Editing a nanobody against an amino acid-binding protein

The target, an amino acid-binding protein: MPVKQITVFLENKCGRLASVTRVIGDQGINIRAFSVADTTDFGILRLIVNEPDRAYEALRKANFTVRMTEVIAVQIPDRPGGLADVLDLMQEAGINIEYMYAFVAQVSGDALAVFRVENTRVAEQLMLGKGIKVLSGEEVYNL

The starting nanobody, numbered sequentially like the target: QVQLQESGGGLVQAGGSLRLSCAASGNIEDIFSMGWYRQAPGKEREFVAAINVFGKTDYADSVKGRFTISRDNAKNTVYLQMNSLKPEDTAVYYCASNDPRYWGQGTQVTVSS

Structure prediction before any mutation:
Amino acid sequence: MPVKQITVFLENKCGRLASVTRVIGDQGINIRAFSVADTTDFGILRLIVNEPDRAYEALRKANFTVRMTEVIAVQIPDRPGGLADVLDLMQEAGINIEYMYAFVAQVSGDALAVFRVENTRVAEQLMLGKGIKVLSGEEVYNL
Amino acid sequence: QVQLQESGGGLVQAGGSLRLSCAASGNIEDIFSMGWYRQAPGKEREFVAAINVFGKTDYADSVKGRFTISRDNAKNTVYLQMNSLKPEDTAVYYCASNDPRYWGQGTQVTVSS
């Protein structure tokens, strides 16, 4: 029940971002969150979608280099210091964050953020113990 | 958390060959490149070779034509084939990943005259 993220590695990003989103769109799949990062040689597109297994297979069949990874989706209070409070909790617990990014839409007026962490179960339990909401995969997909 | 384990170091005569291995374990889905750096006594650690998720390789000028990096995705392992070794190649060789984010413990390569 963890959140599944699709990671797409893109040589020569010109036009390739559009191609990835077209493949997903042609399958009738919605994108909930995304992030684009660059390395020296290629781009990294990270996606949260409502049907991750179908999106993965469609992209694989379209000859994109893709992976599926586990992330957590954390509800961030939409107030000054809300994100900082969550990040402080993770730092104090020694939880390393590989990367993070935001969802496009809010949940009940709060932001929703994706975190890639070393151990998603440990991070999830920490957040829950501090009263921070962590969404399941089913909750994320049905937004 | 990614762990990197080197092996294959040792003593070899100049002109000889050696193959290093680096096995990755843990959260390997976070790895998008793997490679090798080396550090001789009294010198800074320097880049040797890398291979990315597409299989594209990159080499330091000092090793081009003599060293070859390759990978076995099934074993999550990269190899460094070192040919025509010179005394100047003597160093501790470190496996590294993700530009680099993760490091191995290092393996000694000594090239004698």

All structures and effects described here are computed, with each design judged at its predicted interface, and none is measured.

Step 1. The starting nanobody is the reference. What happens with N27L in CDR1 and D58K in CDR2?

Result: The pair is expected to help and becomes the reference. Binder N27 hydrogen-bonds to the backbone of target E118, whereas leucine rests against target E98 and E118. Binder D58 has no lasting contact, but lysine forms a salt bridge with target D41, so charge matching plausibly contributes. Elsewhere, binder D99 gains hydrogen bonds to target T40, and binder Q1 leaves target E118.

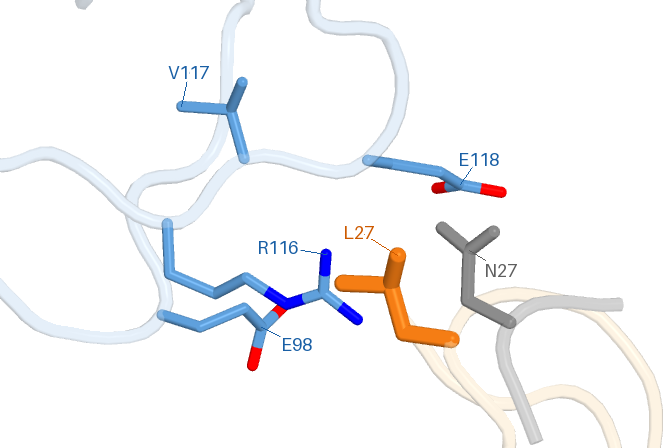
N27L near target E98, R116, V117 and E118, with the old side chain gray, the new one orange and target residues blue. Dashes in these pictures mark polar contacts in a single prediction; the text follows the consensus of the predictions, so the two can differ.

Step 2. How do I28Y, F32Y, F54W and K56N fare?

Result: They are expected to hurt. Binder Y32 keeps phenylalanine's contacts with target F9, T39, F42 and I44, and Y28, like isoleucine, only grazes target R67. Binder W54 keeps its neighbours and adds a hydrogen bond to target T65. However, binder N56 trades a salt bridge with target E11 for a hydrogen bond, and binder V53 leaves target F42. These losses may outweigh the gain.

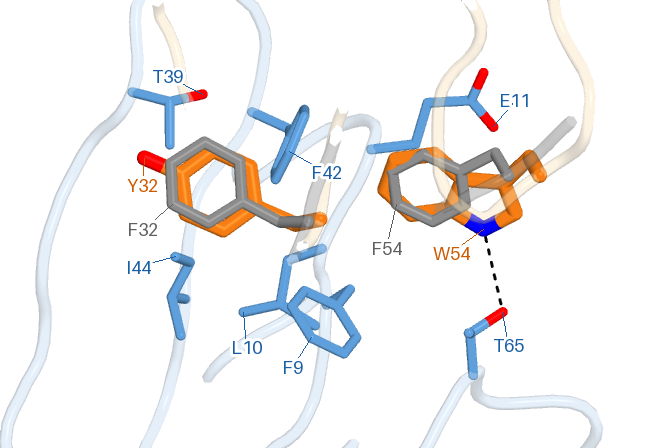
F54W and F32Y among target F9, L10, E11, F42, I44 and T65.

Step 3. What about L27F, F54Y, D99W and R101S?

Result: The predicted effect is strongly negative, and the nanobody cannot be placed reliably. In the reference, binder D99 hydrogen-bonds to target T40 and binder R101 pairs with target E98. Tryptophan and serine remove those charges, while the other edits enlarge side chains already touching the target. Any of them could be responsible.

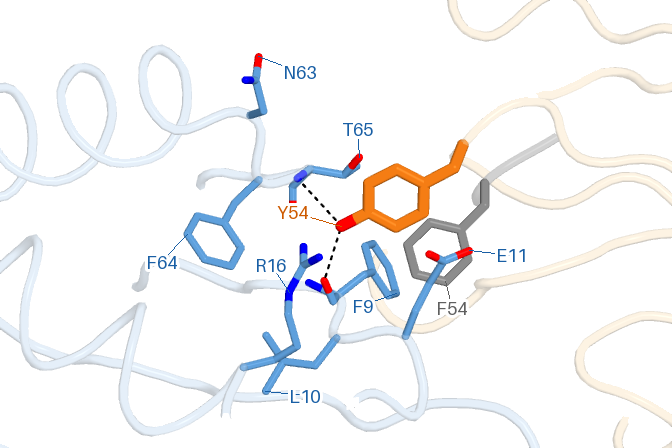
F54Y near target F9, L10, E11 and T65.

Step 4. What follows from F32K in CDR1 and V53Q in CDR2?

Result: This is predicted to be very damaging, leaving the binding arrangement uncertain. Binder F32 and V53 both lie against target F9 and F42. Charged and polar groups give up favorable contact with water when buried, so they are probably a poor match for these rings.

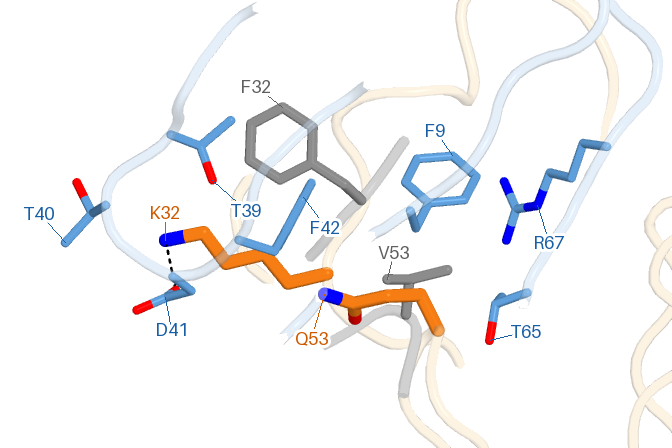
F32K and V53Q near target F9, T39, F42 and R67.

Step 5. How does the design respond to E29Y, D30I, K56G and K58G?

Result: The set is expected to hurt badly, and no dependable complex emerges. Binder D30, K56 and K58 form salt bridges in the reference with target R116, E11 and D41, respectively. Removing their charges together is a likely cause, though tyrosine also alters binder position 29, beside target R67 and T69.

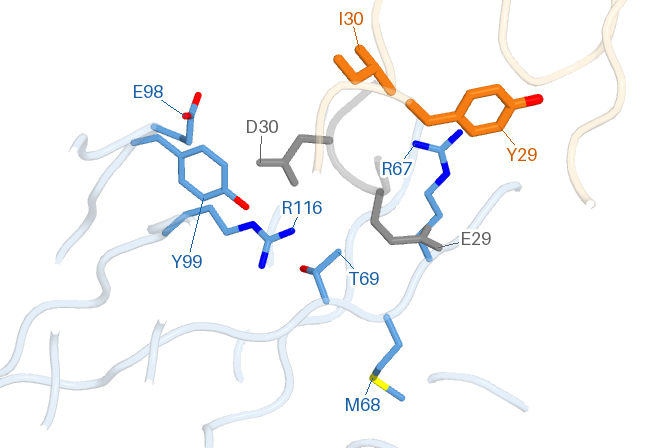
D30I and E29Y, laid onto the reference's pose, near target R67, T69, E98 and R116.

Step 6. What do I31R in CDR1 and D99E in CDR3 do?

Result: Their predicted effect is sharply negative, with the nanobody's position unresolved. Binder I31 hydrogen-bonds through its backbone to target R67, so arginine here could bring like charges together. D99E keeps its charge but lengthens the binder side chain facing target T40. This step alone cannot separate the two.

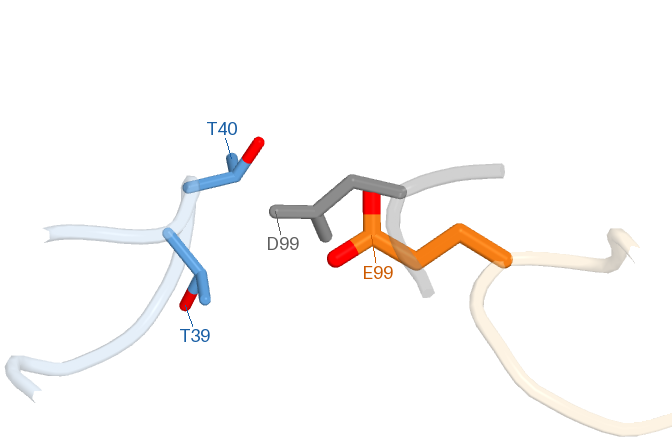
D99E beside target T39 and T40.

Step 7. What is the effect of F32W and R101K?

Result: The pair is predicted to be tolerated, with about no change, and the reference stays. Binder W32 covers target F9, T39, F42 and I44 as phenylalanine does, and binder K101 retains the salt bridge with target E98. Each edit preserves the character of its position, aromatic or positive.

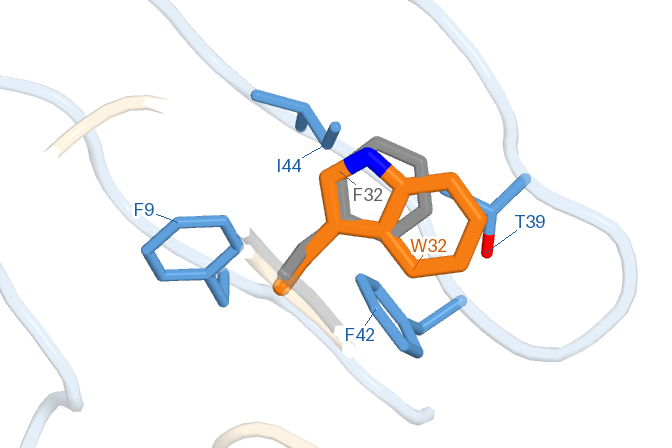
F32W against target F9, T39, F42 and I44.

Step 8. What if F32W and R101K come with E29Q and D99E?

Result: The combination is predicted to be advantageous, and all four edits enter the reference. Binder Q29 keeps the backbone hydrogen bond to target R67 and the contact with target T69. Binder E99 keeps the hydrogen bonds to target T40 and now also lies against target T39 and T40, presumably through its longer reach. Since the other two edits were neutral together, E29Q, D99E or both probably supply the gain. This also makes I31R the likelier problem in step 6.

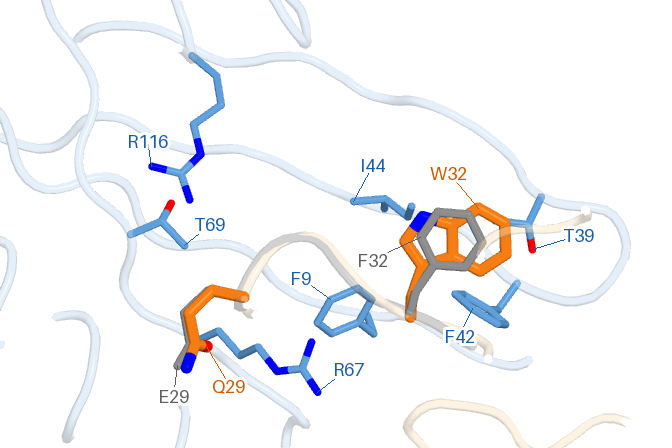
F32W and E29Q near target F9, F42, I44, R67 and T69.

Step 9. How do I28Y in CDR1 and N52T in CDR2 compare?

Result: They are expected to hurt considerably. Binder position 28 goes from grazing target R67 to a backbone hydrogen bond with it, and binder Q1 and D30 gain hydrogen bonds to target E118 and Y99. But binder T52 loses asparagine's contact with target F42, binder V53 leaves that ring too, and binder E99 loses its hydrogen bonds to target T40. The contacts around target T40 and F42 appear to matter more than the new ones.

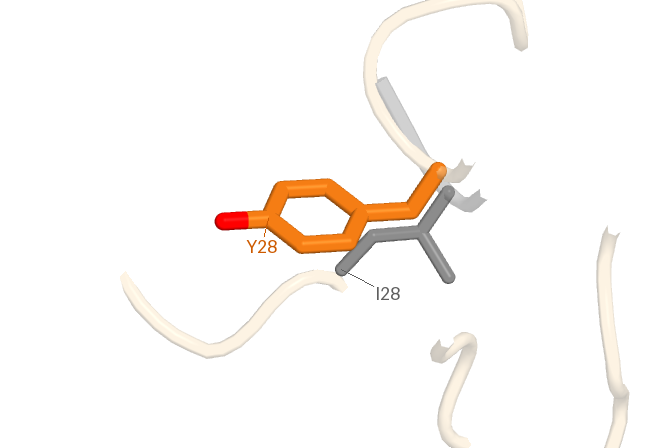
I28Y, with no target residue close enough to draw.

Step 10. What comes of L27N, W32Y, N52F and K101R?

Result: The predicted effect is heavily negative, with no trustworthy placement. Binder N27 and R101 restore starting residues, and Y32 kept its contacts with target F9 and F42 in step 2. Suspicion therefore falls on N52F, which may crowd target F42 where asparagine fits, although it is not tested alone.

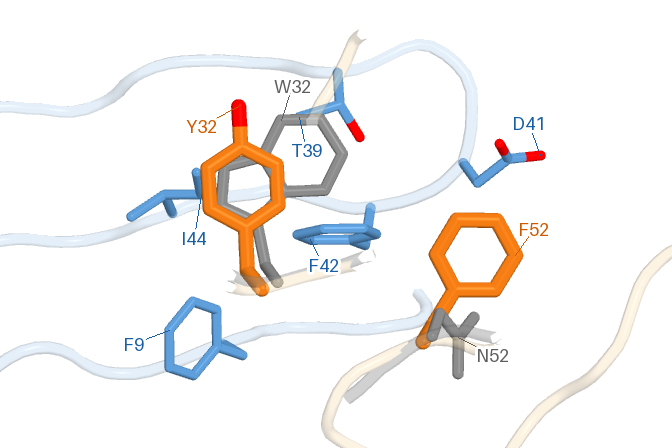
W32Y and N52F near target F9, T39, D41, F42 and I44.

Step 11. What happens with V53R in CDR2 and Y102N in CDR3?

Result: These edits are predicted to be severely damaging, and the modelled complex becomes unreliable. Arginine puts a long, charged side chain where binder V53 meets target F9 and F42. Asparagine may be too short to keep the hydrogen bond from binder Y102 to target E98.

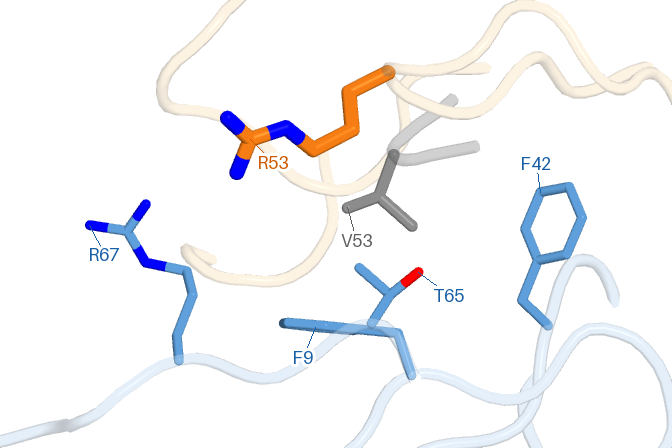
V53R near target F9, F42, T65 and R67.

Step 12. How do I28W, D30E, W32E and F54H perform?

Result: They are expected to hurt greatly, leaving no clear binding arrangement. W32E places a charge against the target's hydrophobic F9, F42 and I44, and F54H makes the binder ring beside target F9 and L10 more polar. Both could weaken predicted binding, but extra bulk near target R67 from I28W, or a longer partner for target R116 from D30E, may also contribute.

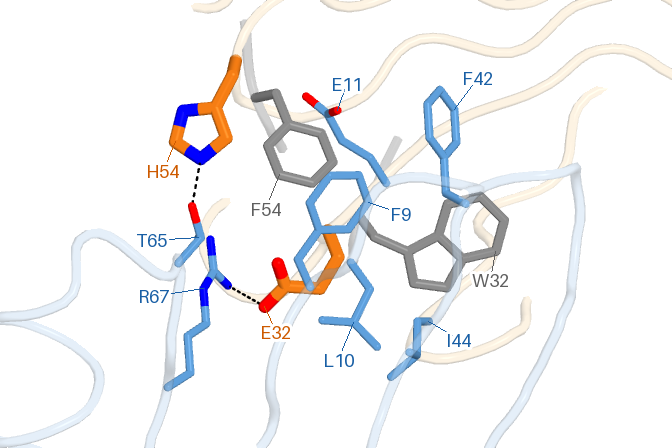
W32E and F54H among target F9, L10, E11, F42 and I44.

Step 13. What about V53I with the reversions L27N, Q29E and E99D?

Result: The predicted effect is negative. Binder N27 exchanges leucine's packing for a hydrogen bond to the backbone of target E118, and binder E29 gains a salt bridge with target R116 but leaves T69. Binder I53 keeps target F9 but trades F42 for T65 and R67. Binder D99 only brushes target T39 and T40, and binder Q1 loses a backbone hydrogen bond to target E98. As in step 9, a loosened hold on target T40 and F42 may explain the decline.

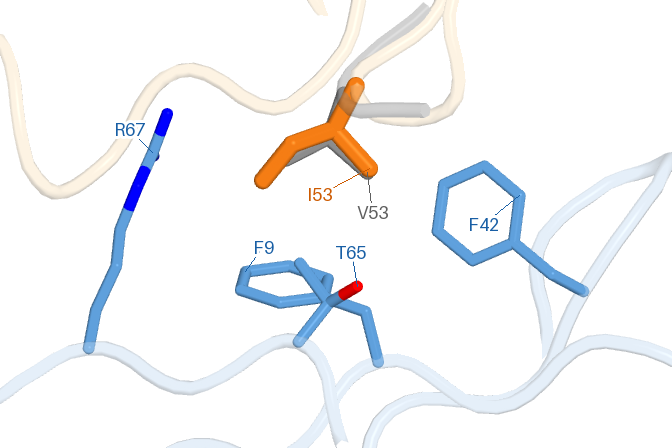
V53I near target F9, F42, T65 and R67.

Step 14. What do I28N and F54Y bring?

Result: They are predicted to be highly damaging, and the nanobody has no settled position. Binder F54 sits among target F9, L10, E11, F42 and T65, where an added hydroxyl may not fit. Binder I28 makes little contact but could help shape CDR1. Either edit may be the cause.

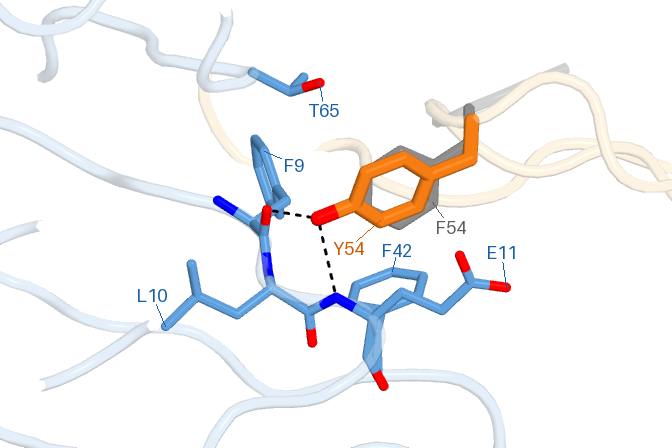
F54Y among target F9, L10, E11, F42 and T65.

Step 15. What is the effect of M34E in CDR1 and P100G in CDR3?

Result: The pair is expected to help and is carried into the reference. Neither binder position touches the target consistently, before or after, and binder E99 loses its packing against target T39. The contacts do not explain the gain. Glycine might let CDR3 settle differently, but that is conjecture.

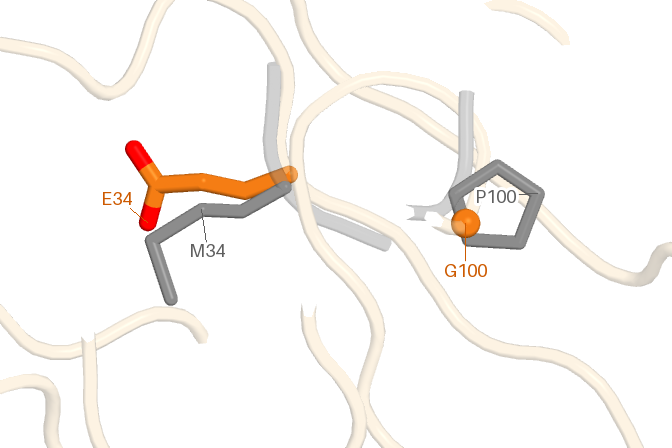
M34E and P100G, with no target residue close enough to draw.

Step 16. How do L27H, Q29S, I31Y and V53E fare?

Result: The set is expected to hurt severely, with no credible placement. V53E puts a charge against target F9 and F42, echoing steps 4 and 11. The other edits change the stretch of CDR1 lying along target R67, T69, E98 and E118, so the cause is not isolated.

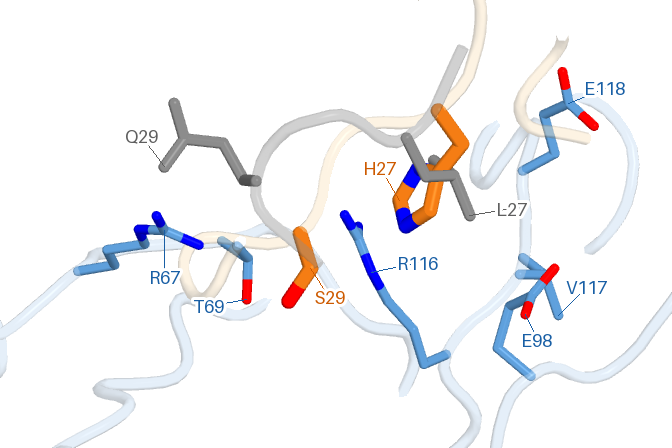
L27H and Q29S, laid onto the reference's pose, near target R67, T69, E98 and E118.

The best design is the reference from step 15, carrying N27L, E29Q, F32W, M34E, D58K, D99E, P100G and R101K. It is predicted to be far better than the start, and its interface is modelled with confidence.

Its sequence: QVQLQESGGGLVQAGGSLRLSCAASGLIQDIWSEGWYRQAPGKEREFVAAINVFGKTKYADSVKGRFTISRDNAKNTVYLQMNSLKPEDTAVYYCASNEGKYWGQGTQVTVSS

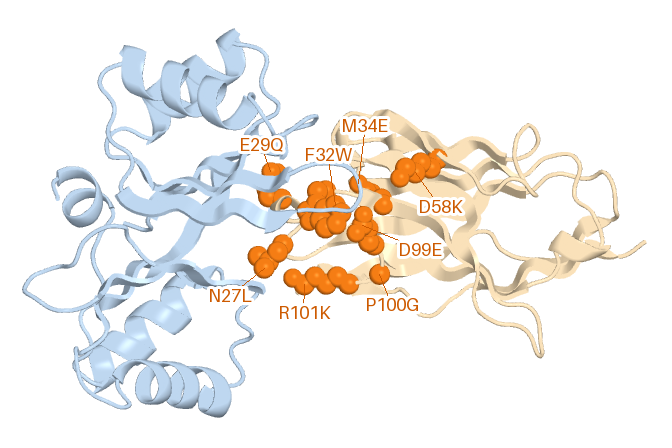
The final complex, with the target pale blue, the binder pale orange and side chains that differ from the start as orange spheres.

What does this target want from a binder? The predictions favor covering its hydrophobic patch around F9, F42 and I44 with tryptophan or phenylalanine at binder position 32, valine at 53 and phenylalanine at 54, with asparagine at 52 alongside.

Around that patch, they favor matched charges: binder D30 for target R116, K56 for target E11, K58 for target D41, and lysine or arginine at 101 for target E98. Binder L27 and Y102 also meet target E98, binder E99 hydrogen-bonds to target T40, and the backbone at binder positions 29 and 31 holds target R67.

They disfavor charged or strongly polar side chains at binder positions 32 and 53, stripping the salt bridges, and trading contact with target T40 and F42 for hydrogen bonds elsewhere. Every variant that replaces binder I28, I31, N52, V53 or F54 also fares worse. Because edits always come in groups, these preferences are inferences from the overall pattern.